# Nanobody mutations at the interface with a single-stranded DNA-binding protein

The target was the single-stranded DNA-binding protein of Adonisia turfae.

Target sequence: MIFNRQQGETIMANNNTVILTGNLGQAPDVFKDKNGKPFVRLSLATTDSYKPEGSDEWQDQDTVWHTCFAYREAARYAKSFKKGERVKILGKIAYQQTETLLEGEKRFFNNATITVRTIKDARLRKKLDTAEAE

Starting nanobody, numbered sequentially along the chain: QVQLVESGGGLVQPRGSLRLSCAASGFTVFTANMSWYRQAPGKEREMVSTIFPFSGDTNYSDSVKGRFTISRDNAKNTVYLHMNSLKPEDTAVYYCNAFSPPLSPWGQGTQVTVSS

Co-folded model of the target and the binder:
Amino acid sequence: MIFNRQQGETIMANNNTVILTGNLGQAPDVFKDKNGKPFVRLSLATTDSYKPEGSDEWQDQDTVWHTCFAYREAARYAKSFKKGERVKILGKIAYQQTETLLEGEKRFFNNATITVRTIKDARLRKKLDTAEAE
Amino acid sequence: QVQLVESGGGLVQPRGSLRLSCAASGFTVFTANMSWYRQAPGKEREMVSTIFPFSGDTNYSDSVKGRFTISRDNAKNTVYLHMNSLKPEDTAVYYCNAFSPPLSPWGQGTQVTVSS
Repeated sequence: MIFNRQQGETIMANNNTVILTGNLGQAPDVFKDKNGKPFVRLSLATTDSYKPEGSDEWQDQDTVWHTCFAYREAARYAKSFKKGERVKILGKIAYQQTETLLEGEKRFFNNATITVRTIKDARLRKKLDTAEAE
Repeated sequence: QVQLVESGGGLVQPRGSLRLSCAASGFTVFTANMSWYRQAPGKEREMVSTIFPFSGDTNYSDSVKGRFTISRDNAKNTVYLHMNSLKPEDTAVYYCNAFSPPLSPWGQGTQVTVSS
């Protein structure tokens, strides 16, 4: 849900927005929903780096793997990418809580997925910025 | 060690039925996107059916919709493909795949042959 206020407060149009830059772990997978419309599943790997205090060297953090889904227009763009390509995704994160029995015991899961709003080739950022300026 | 083992393939007459099994080890099928793919001679590998993690929502290719059913047994850590109303066009090697990045393992495949 998008919550907007025009007076006295910072306007927050989209509270669950994420921006991720990383590499596709495999070729995008295409599925059809119950209405026959295509959607795309992406495996996105992101790796941040930081410079520890007192160190001259950057250190990589563990790679984070994201499951992303693209629908409608975003699906059309997403399926054109290939394994290993570097992309920038603007999307919305959502959590799904589930409960099931595993090994005879009740287990709870809080699973995150990202719905893609836009996906762009991050290797060509300089060309993209030039095109936008025109 | 992550492994997928398919079984249940064989020779069947048209309009017959088969149940394929995919036993998983090294991860839990509940948390993975489990899929069946198939590859017929001279054709590219194609998605047949998928069961999504957690929710268990299912998805089917148009060519099998209404005839095939994917299901998941979390206690046995196994995924099934129930195939009904089989046609000669369903003849292929069927592969189990898990989508659980960074892992995307494949099974060895099981042959399904529908006699013409």

All structures and effects on binding described here were computed, not measured.

## Contacts across the CDR loops

Trial 1 changed F to N at position 30, in CDR1, and ranked far lower than the starting design, which remained the template. The phenylalanine had rested against target T100 and F109, whereas the variant could not be placed reliably. A small polar amide was probably a poor substitute on this largely hydrophobic patch.

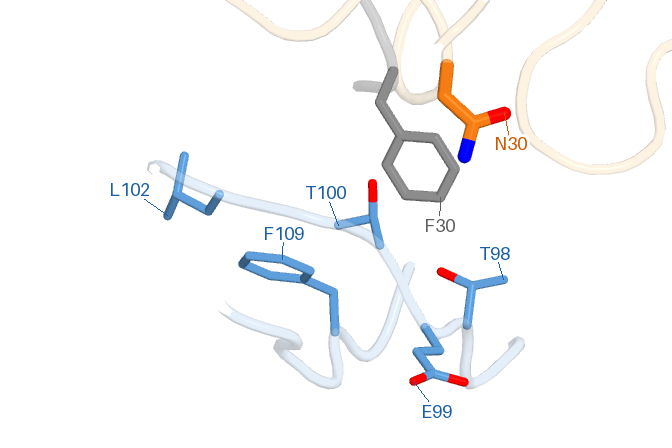
F to N at position 30, with the old side chain in gray, the new one in orange and target residues, including T100, L102 and F109, in blue. Dashes in these pictures mark polar contacts in a single prediction; only those that persist from model to model count as bonds in the text.

In trial 2, F to W at position 99, in CDR3, ranked higher and became the template. The tryptophan kept the packing against target Q26, R41 and S43, reached L42 and T67, and hydrogen-bonded to Q26 and D29. Binder N74 also gained a hydrogen bond to target T100. A larger ring with a hydrogen-bond donor plausibly suited this partly polar surface.

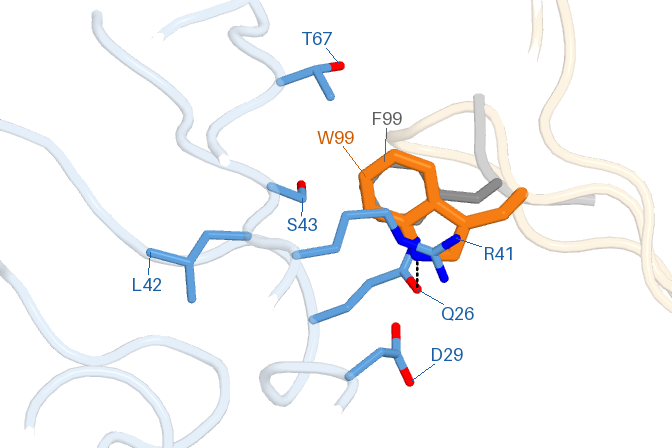
F to W at position 99, with target Q26, D29, R41, L42, S43 and T67.

Trial 3, D to H at position 57 in CDR2, ranked far lower and was dropped. The aspartate had made no stable contact with the target, and the variant had no dependable binding mode, so the contacts did not explain the result.

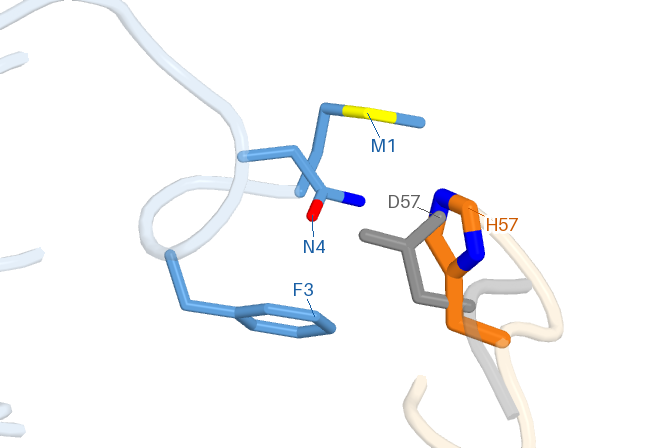
D to H at position 57, with target M1, F3 and N4.

With N to Q at position 33, in CDR1, trial 4 ranked higher and was carried forward. In the template, the asparagine had only packed against target R41. Glutamine also hydrogen-bonded to R41 and reached target F31, although binder N59 lost its own contact with that ring. The extra methylene probably supplied useful reach.

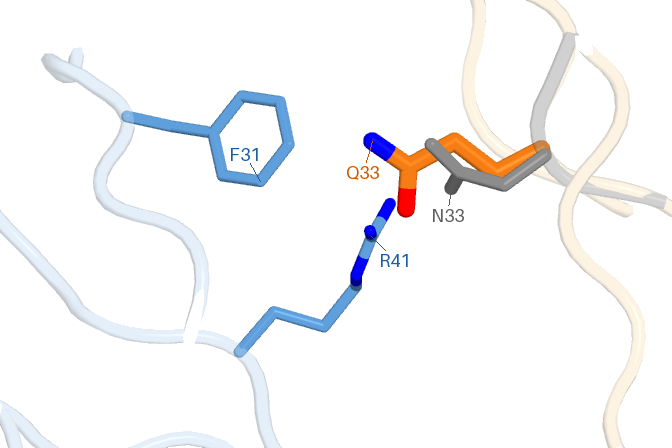
N to Q at position 33, with target F31 and R41.

## Around the target's T98–N111 segment

Trial 5 combined T to V at position 28 and F to L at position 30, in CDR1, with F to S at position 54, in CDR2. It ranked lower and was not kept. Binder residue 28 moved from target L102 to F109, while L30 still met target T100 and F109. S54 retained target T98, added Q96 and hydrogen-bonded to N111, but lost the phenylalanine's contact with F109. Reduced aromatic packing may have mattered, though this trial could not separate the mutations.

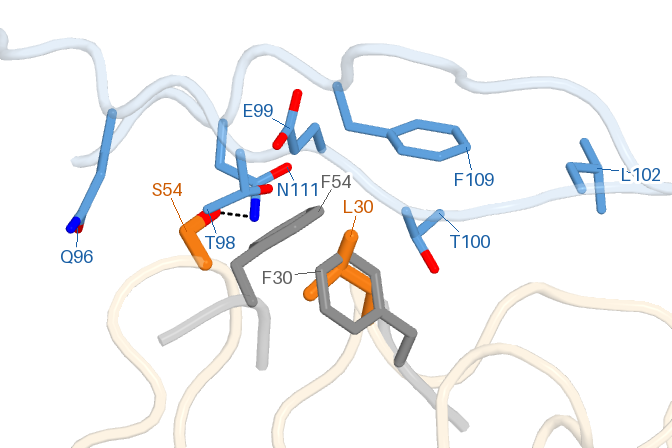
F to L at position 30 and F to S at position 54, with target residues including Q96, T98, T100, F109 and N111.

Trial 6 altered each CDR: T to D at position 31, F to N at position 54 and P to A at position 101. It ranked far lower, leaving the template unchanged. Binder T31 and F54 had both leaned on target F109, and binder P101 on target S43 and W65. No trustworthy placement emerged for the variant, perhaps because it offered less nonpolar surface to both aromatic residues.

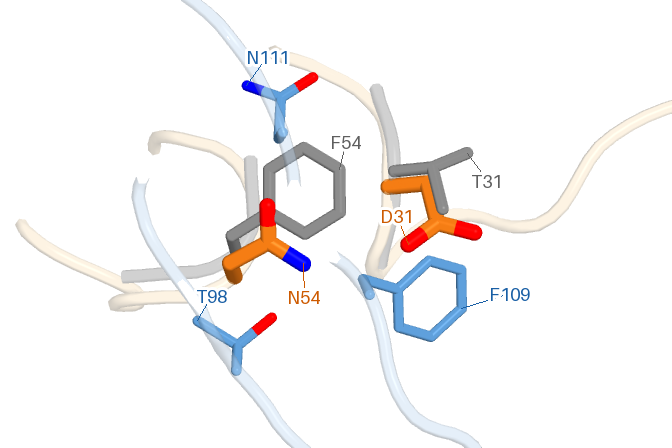
F to N at position 54 and T to D at position 31, laid onto the earlier design's pose, with target T98, F109 and N111.

Trial 7 made F to L at position 30 alone; it ranked lower and was set aside. Leucine touched target T100 and F109 as phenylalanine had, but presumably covered them less fully. The penalty was milder than with asparagine, consistent with a preference for a hydrophobic side chain, and could account for some or all of the decline in trial 5.

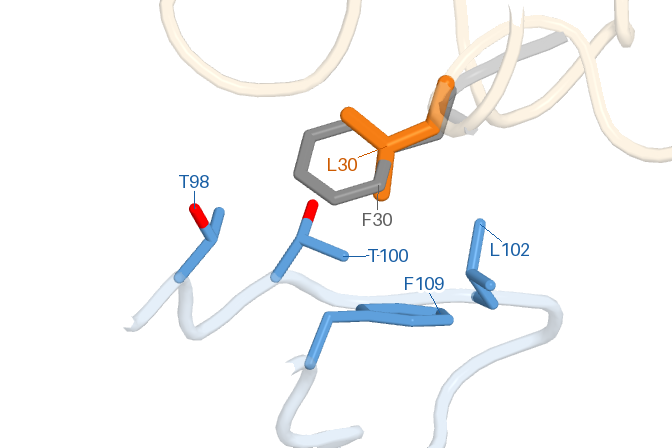
F to L at position 30, with target T98, T100, L102 and F109.

## CDR2 and neighboring CDR1 residues

Trial 8 repeated D to H at position 57, now on the template carrying Q33, and again ranked far lower. As before, the aspartate had no lasting contact to lose and the variant's placement was uncertain, leaving the cause unclear. The template stood.

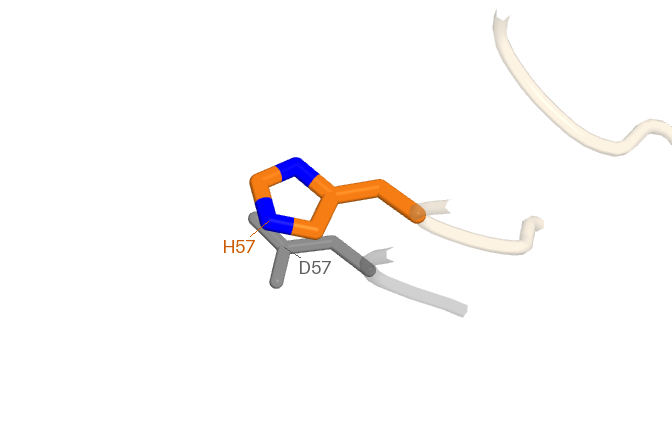
D to H at position 57, with no target residue near enough to be drawn.

Trial 9 brought together F to L at position 30, Q to W at position 33 and D to H at position 57. The combination ranked higher and became the template. W33 gave up glutamine's hydrogen bond to target R41 but packed against F31, F39, R41 and F69, an aromatic and cationic setting well suited to an indole. H57 hydrogen-bonded to the backbone of target K32 and D33 and lay against D33 and K34. L30 kept target T100 and exchanged F109 for L102. Binder N59 gained packing on target F31 and K32, while binder K65 came close to the like-charged K32.

The leucine and histidine had each ranked lower alone on the same template. W33 may therefore have seated the loops in a way that accommodated them, but it was never tried alone, so the gain belonged to the combination.

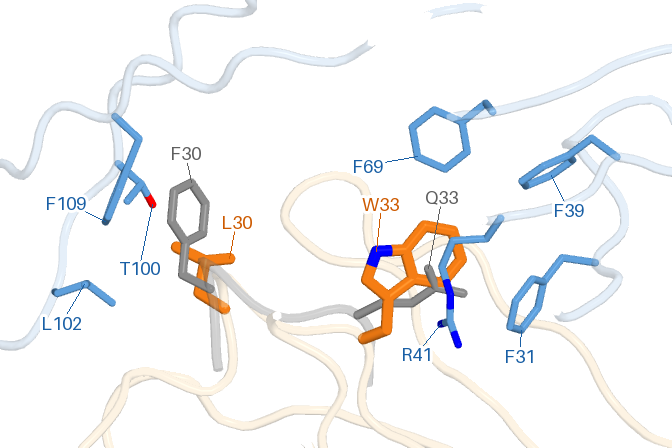
Q to W at position 33 and F to L at position 30, with target F31, F39, R41, F69, T100, L102 and F109.

In trial 10, N to G at position 59, in CDR2, ranked far lower and was discarded. The asparagine had packed against target F31 and K32 and hydrogen-bonded to the K32 backbone; glycine only grazed this area. The binder shifted, with its W33 losing target F31 and F39 and its F52 trading target F31 for F69. New contacts from framework M47 to target D29 and F31 apparently did not compensate, suggesting that the side chain at position 59 helped hold the aromatic cluster in register.

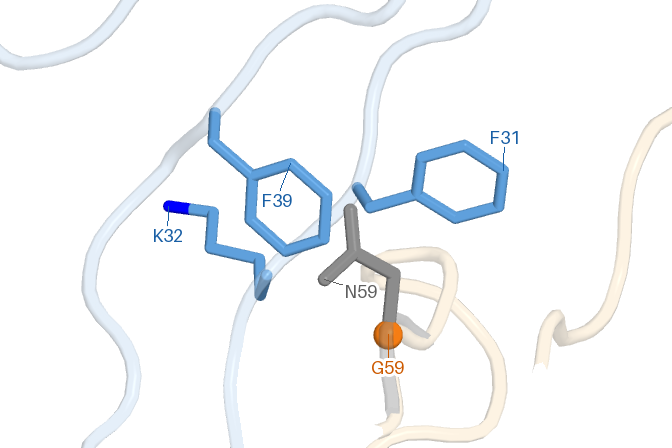
N to G at position 59, with the old binder laid onto the new pose beside target F31, K32 and F39.

Trial 11 introduced H to E at position 57 and ranked far lower than the template, which was retained. Glutamate kept none of histidine's hydrogen bonds or packing along target K32 to K34, despite the lysines there. Binder W33 lost target F39, binder F52 lost target F31, and binder N59 stopped packing on target K32. A salt bridge from framework D62 to K32 appeared, but charge pairing seemed a poor replacement for the close fit.

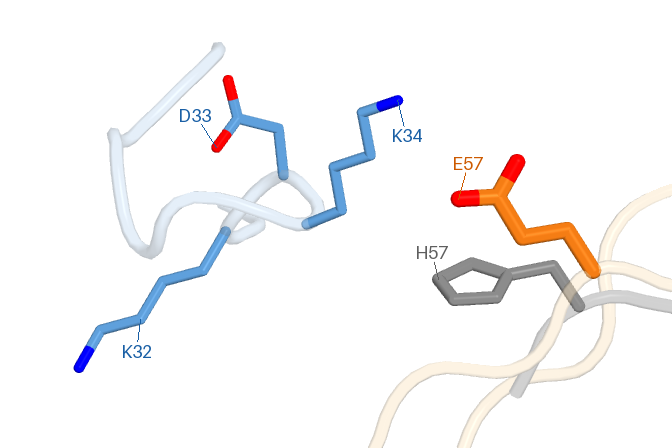
H to E at position 57, with target K32, D33 and K34.

## Aromatic contacts around target F39 and R41

Trial 12 made W to L at position 33, F to Y at position 52 and F to Y at position 54. Ranking far lower, it was not adopted. Binder W33 and F52 had shared target F31 and F39, and binder F54 had covered target T98 and F109. The variant found no convincing position on the target. Loss of the indole or burial of the new hydroxyls could have been responsible.

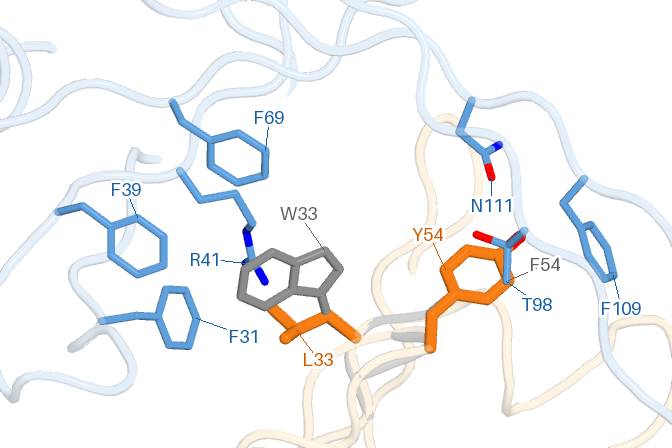
F to Y at position 54 and W to L at position 33, laid onto the earlier design's pose, with target residues including F31, F39, R41, F69 and F109.

W to E at position 99, in trial 13, ranked far lower and left the template in place. The tryptophan had hydrogen-bonded to target Q26 and spanned R41, L42, S43 and T67. Glutamate might in principle have paired with R41, yet no reliable complex was predicted. This site appeared to need broad packing more than an opposite charge.

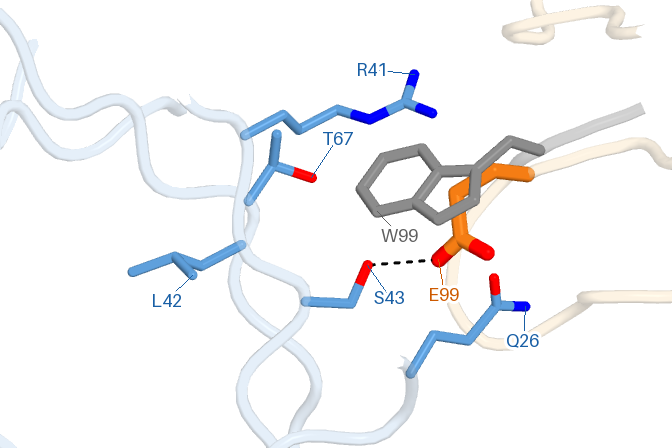
W to E at position 99, with target Q26, R41, L42, S43 and T67.

## The CDR2 face and the other loops

Trial 14 changed CDR2 by F to L at position 54, S to P at position 55 and N to D at position 59. It ranked lower and was not carried forward. L54 kept target T98 and F109 and added T100, which binder L30 lost. Residue 55 remained marginal, brushing target T98 instead of K34. D59 preserved asparagine's contacts and formed a salt bridge with target K32, which also gained a hydrogen bond from the backbone of binder Y60. Losing the ring at 54 or stiffening the loop with proline may have outweighed these additions.

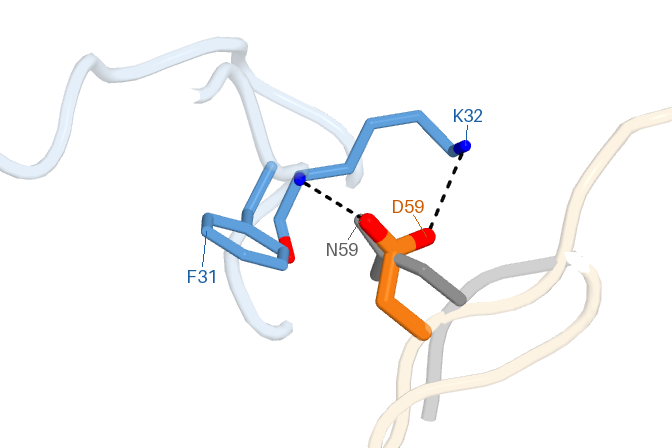
N to D at position 59, with target F31 and K32.

In trial 15, F to M at position 52, H to R at position 57 and W to T at position 99 together ranked far lower, so the template stayed. The replaced rings had engaged target F31 and F39, the K32 to K34 stretch, and the surface around R41, respectively. Without them the binder could not be positioned with confidence, and no single mutation could be blamed.

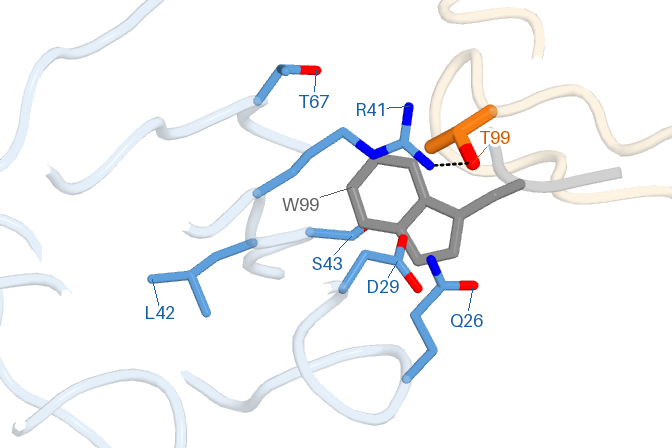
W to T at position 99, with target Q26, D29, R41, L42, S43 and T67.

Trial 16, S to M at position 55, ranked far lower and was dropped. Serine had only skimmed target K34, methionine made no persistent contact, and binder N59 lost its packing on target K32. The longer side chain may have disturbed the loop, but these small contact changes did not explain so large a fall.

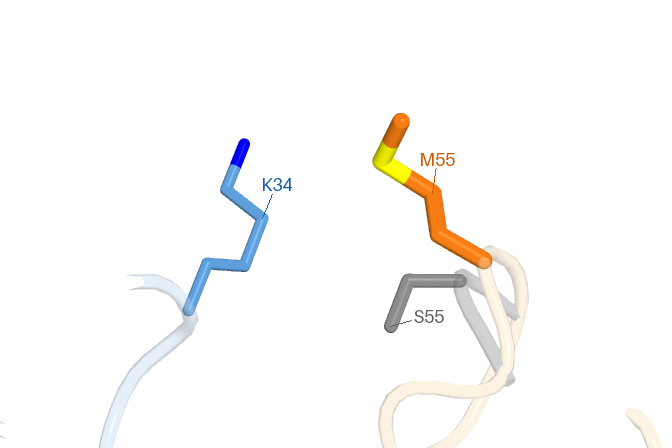
S to M at position 55, with target K34.

Trial 17 combined L to G at position 30, F to Y at position 52 and N to E at position 59. It ranked far lower and did not replace the template. The binder sat differently: G30 lost target T100 and L102, and Y52 met target Q96 instead of F31 and F39. E59 left target F31 and K32 for the N terminus, hydrogen-bonding to the backbone of M1 and I2 and packing on M1 and F3. Changing several anchors together probably undermined the earlier binding mode.

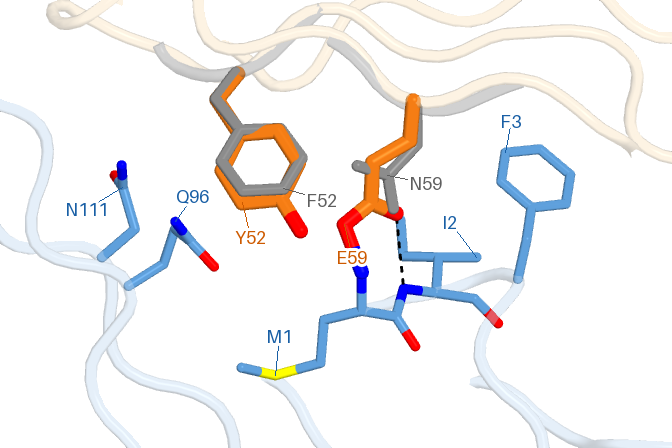
N to E at position 59 and F to Y at position 52, with the old binder laid onto the new pose beside target M1, I2, F3, Q96 and N111.

## The whole interface

The best design came from trial 9 and ranked far higher than the start, with a confidently predicted interface. It carried F to L at position 30, N to W at position 33, D to H at position 57 and F to W at position 99.

Final sequence: QVQLVESGGGLVQPRGSLRLSCAASGFTVLTAWMSWYRQAPGKEREMVSTIFPFSGHTNYSDSVKGRFTISRDNAKNTVYLHMNSLKPEDTAVYYCNAWSPPLSPWGQGTQVTVSS

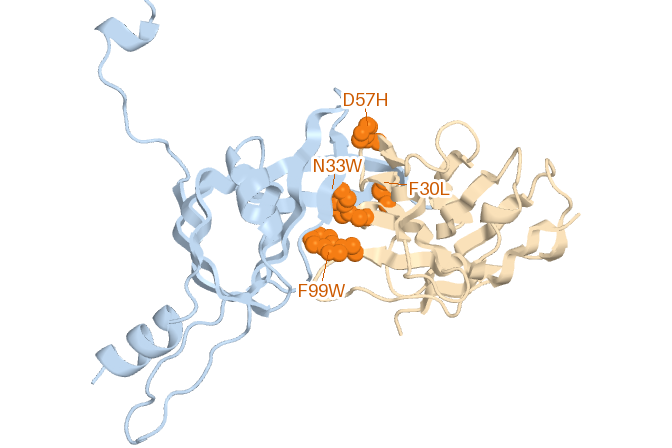
The final complex, with the target in pale blue, the binder in pale orange and the side chains that differ from the start as orange spheres.

The predictions favored large aromatic side chains over the target's strands: tryptophan at binder position 99 against target Q26, R41 to S43 and T67, and tryptophan at 33, beside binder F52, against the cluster of target F31, F39 and F69. Along target K32 to K34, they favored side chains able to pack and hydrogen-bond to the backbone, namely asparagine at 59 and histidine at 57, the latter only in company with binder W33 and L30. Hydrophobic residues at 30 and 54 suited the patch of target T98, T100, L102 and F109, while binder P101 and P102 covered target W65.

The predictions disfavored asparagine at 30, glycine at 59, methionine in place of the small serine at 55, and glutamate at 57 or 99, even beside positively charged target residues. Overall, they favored preserving ring packing and backbone hydrogen bonds over adding charge, and judging each mutation together with its neighbors.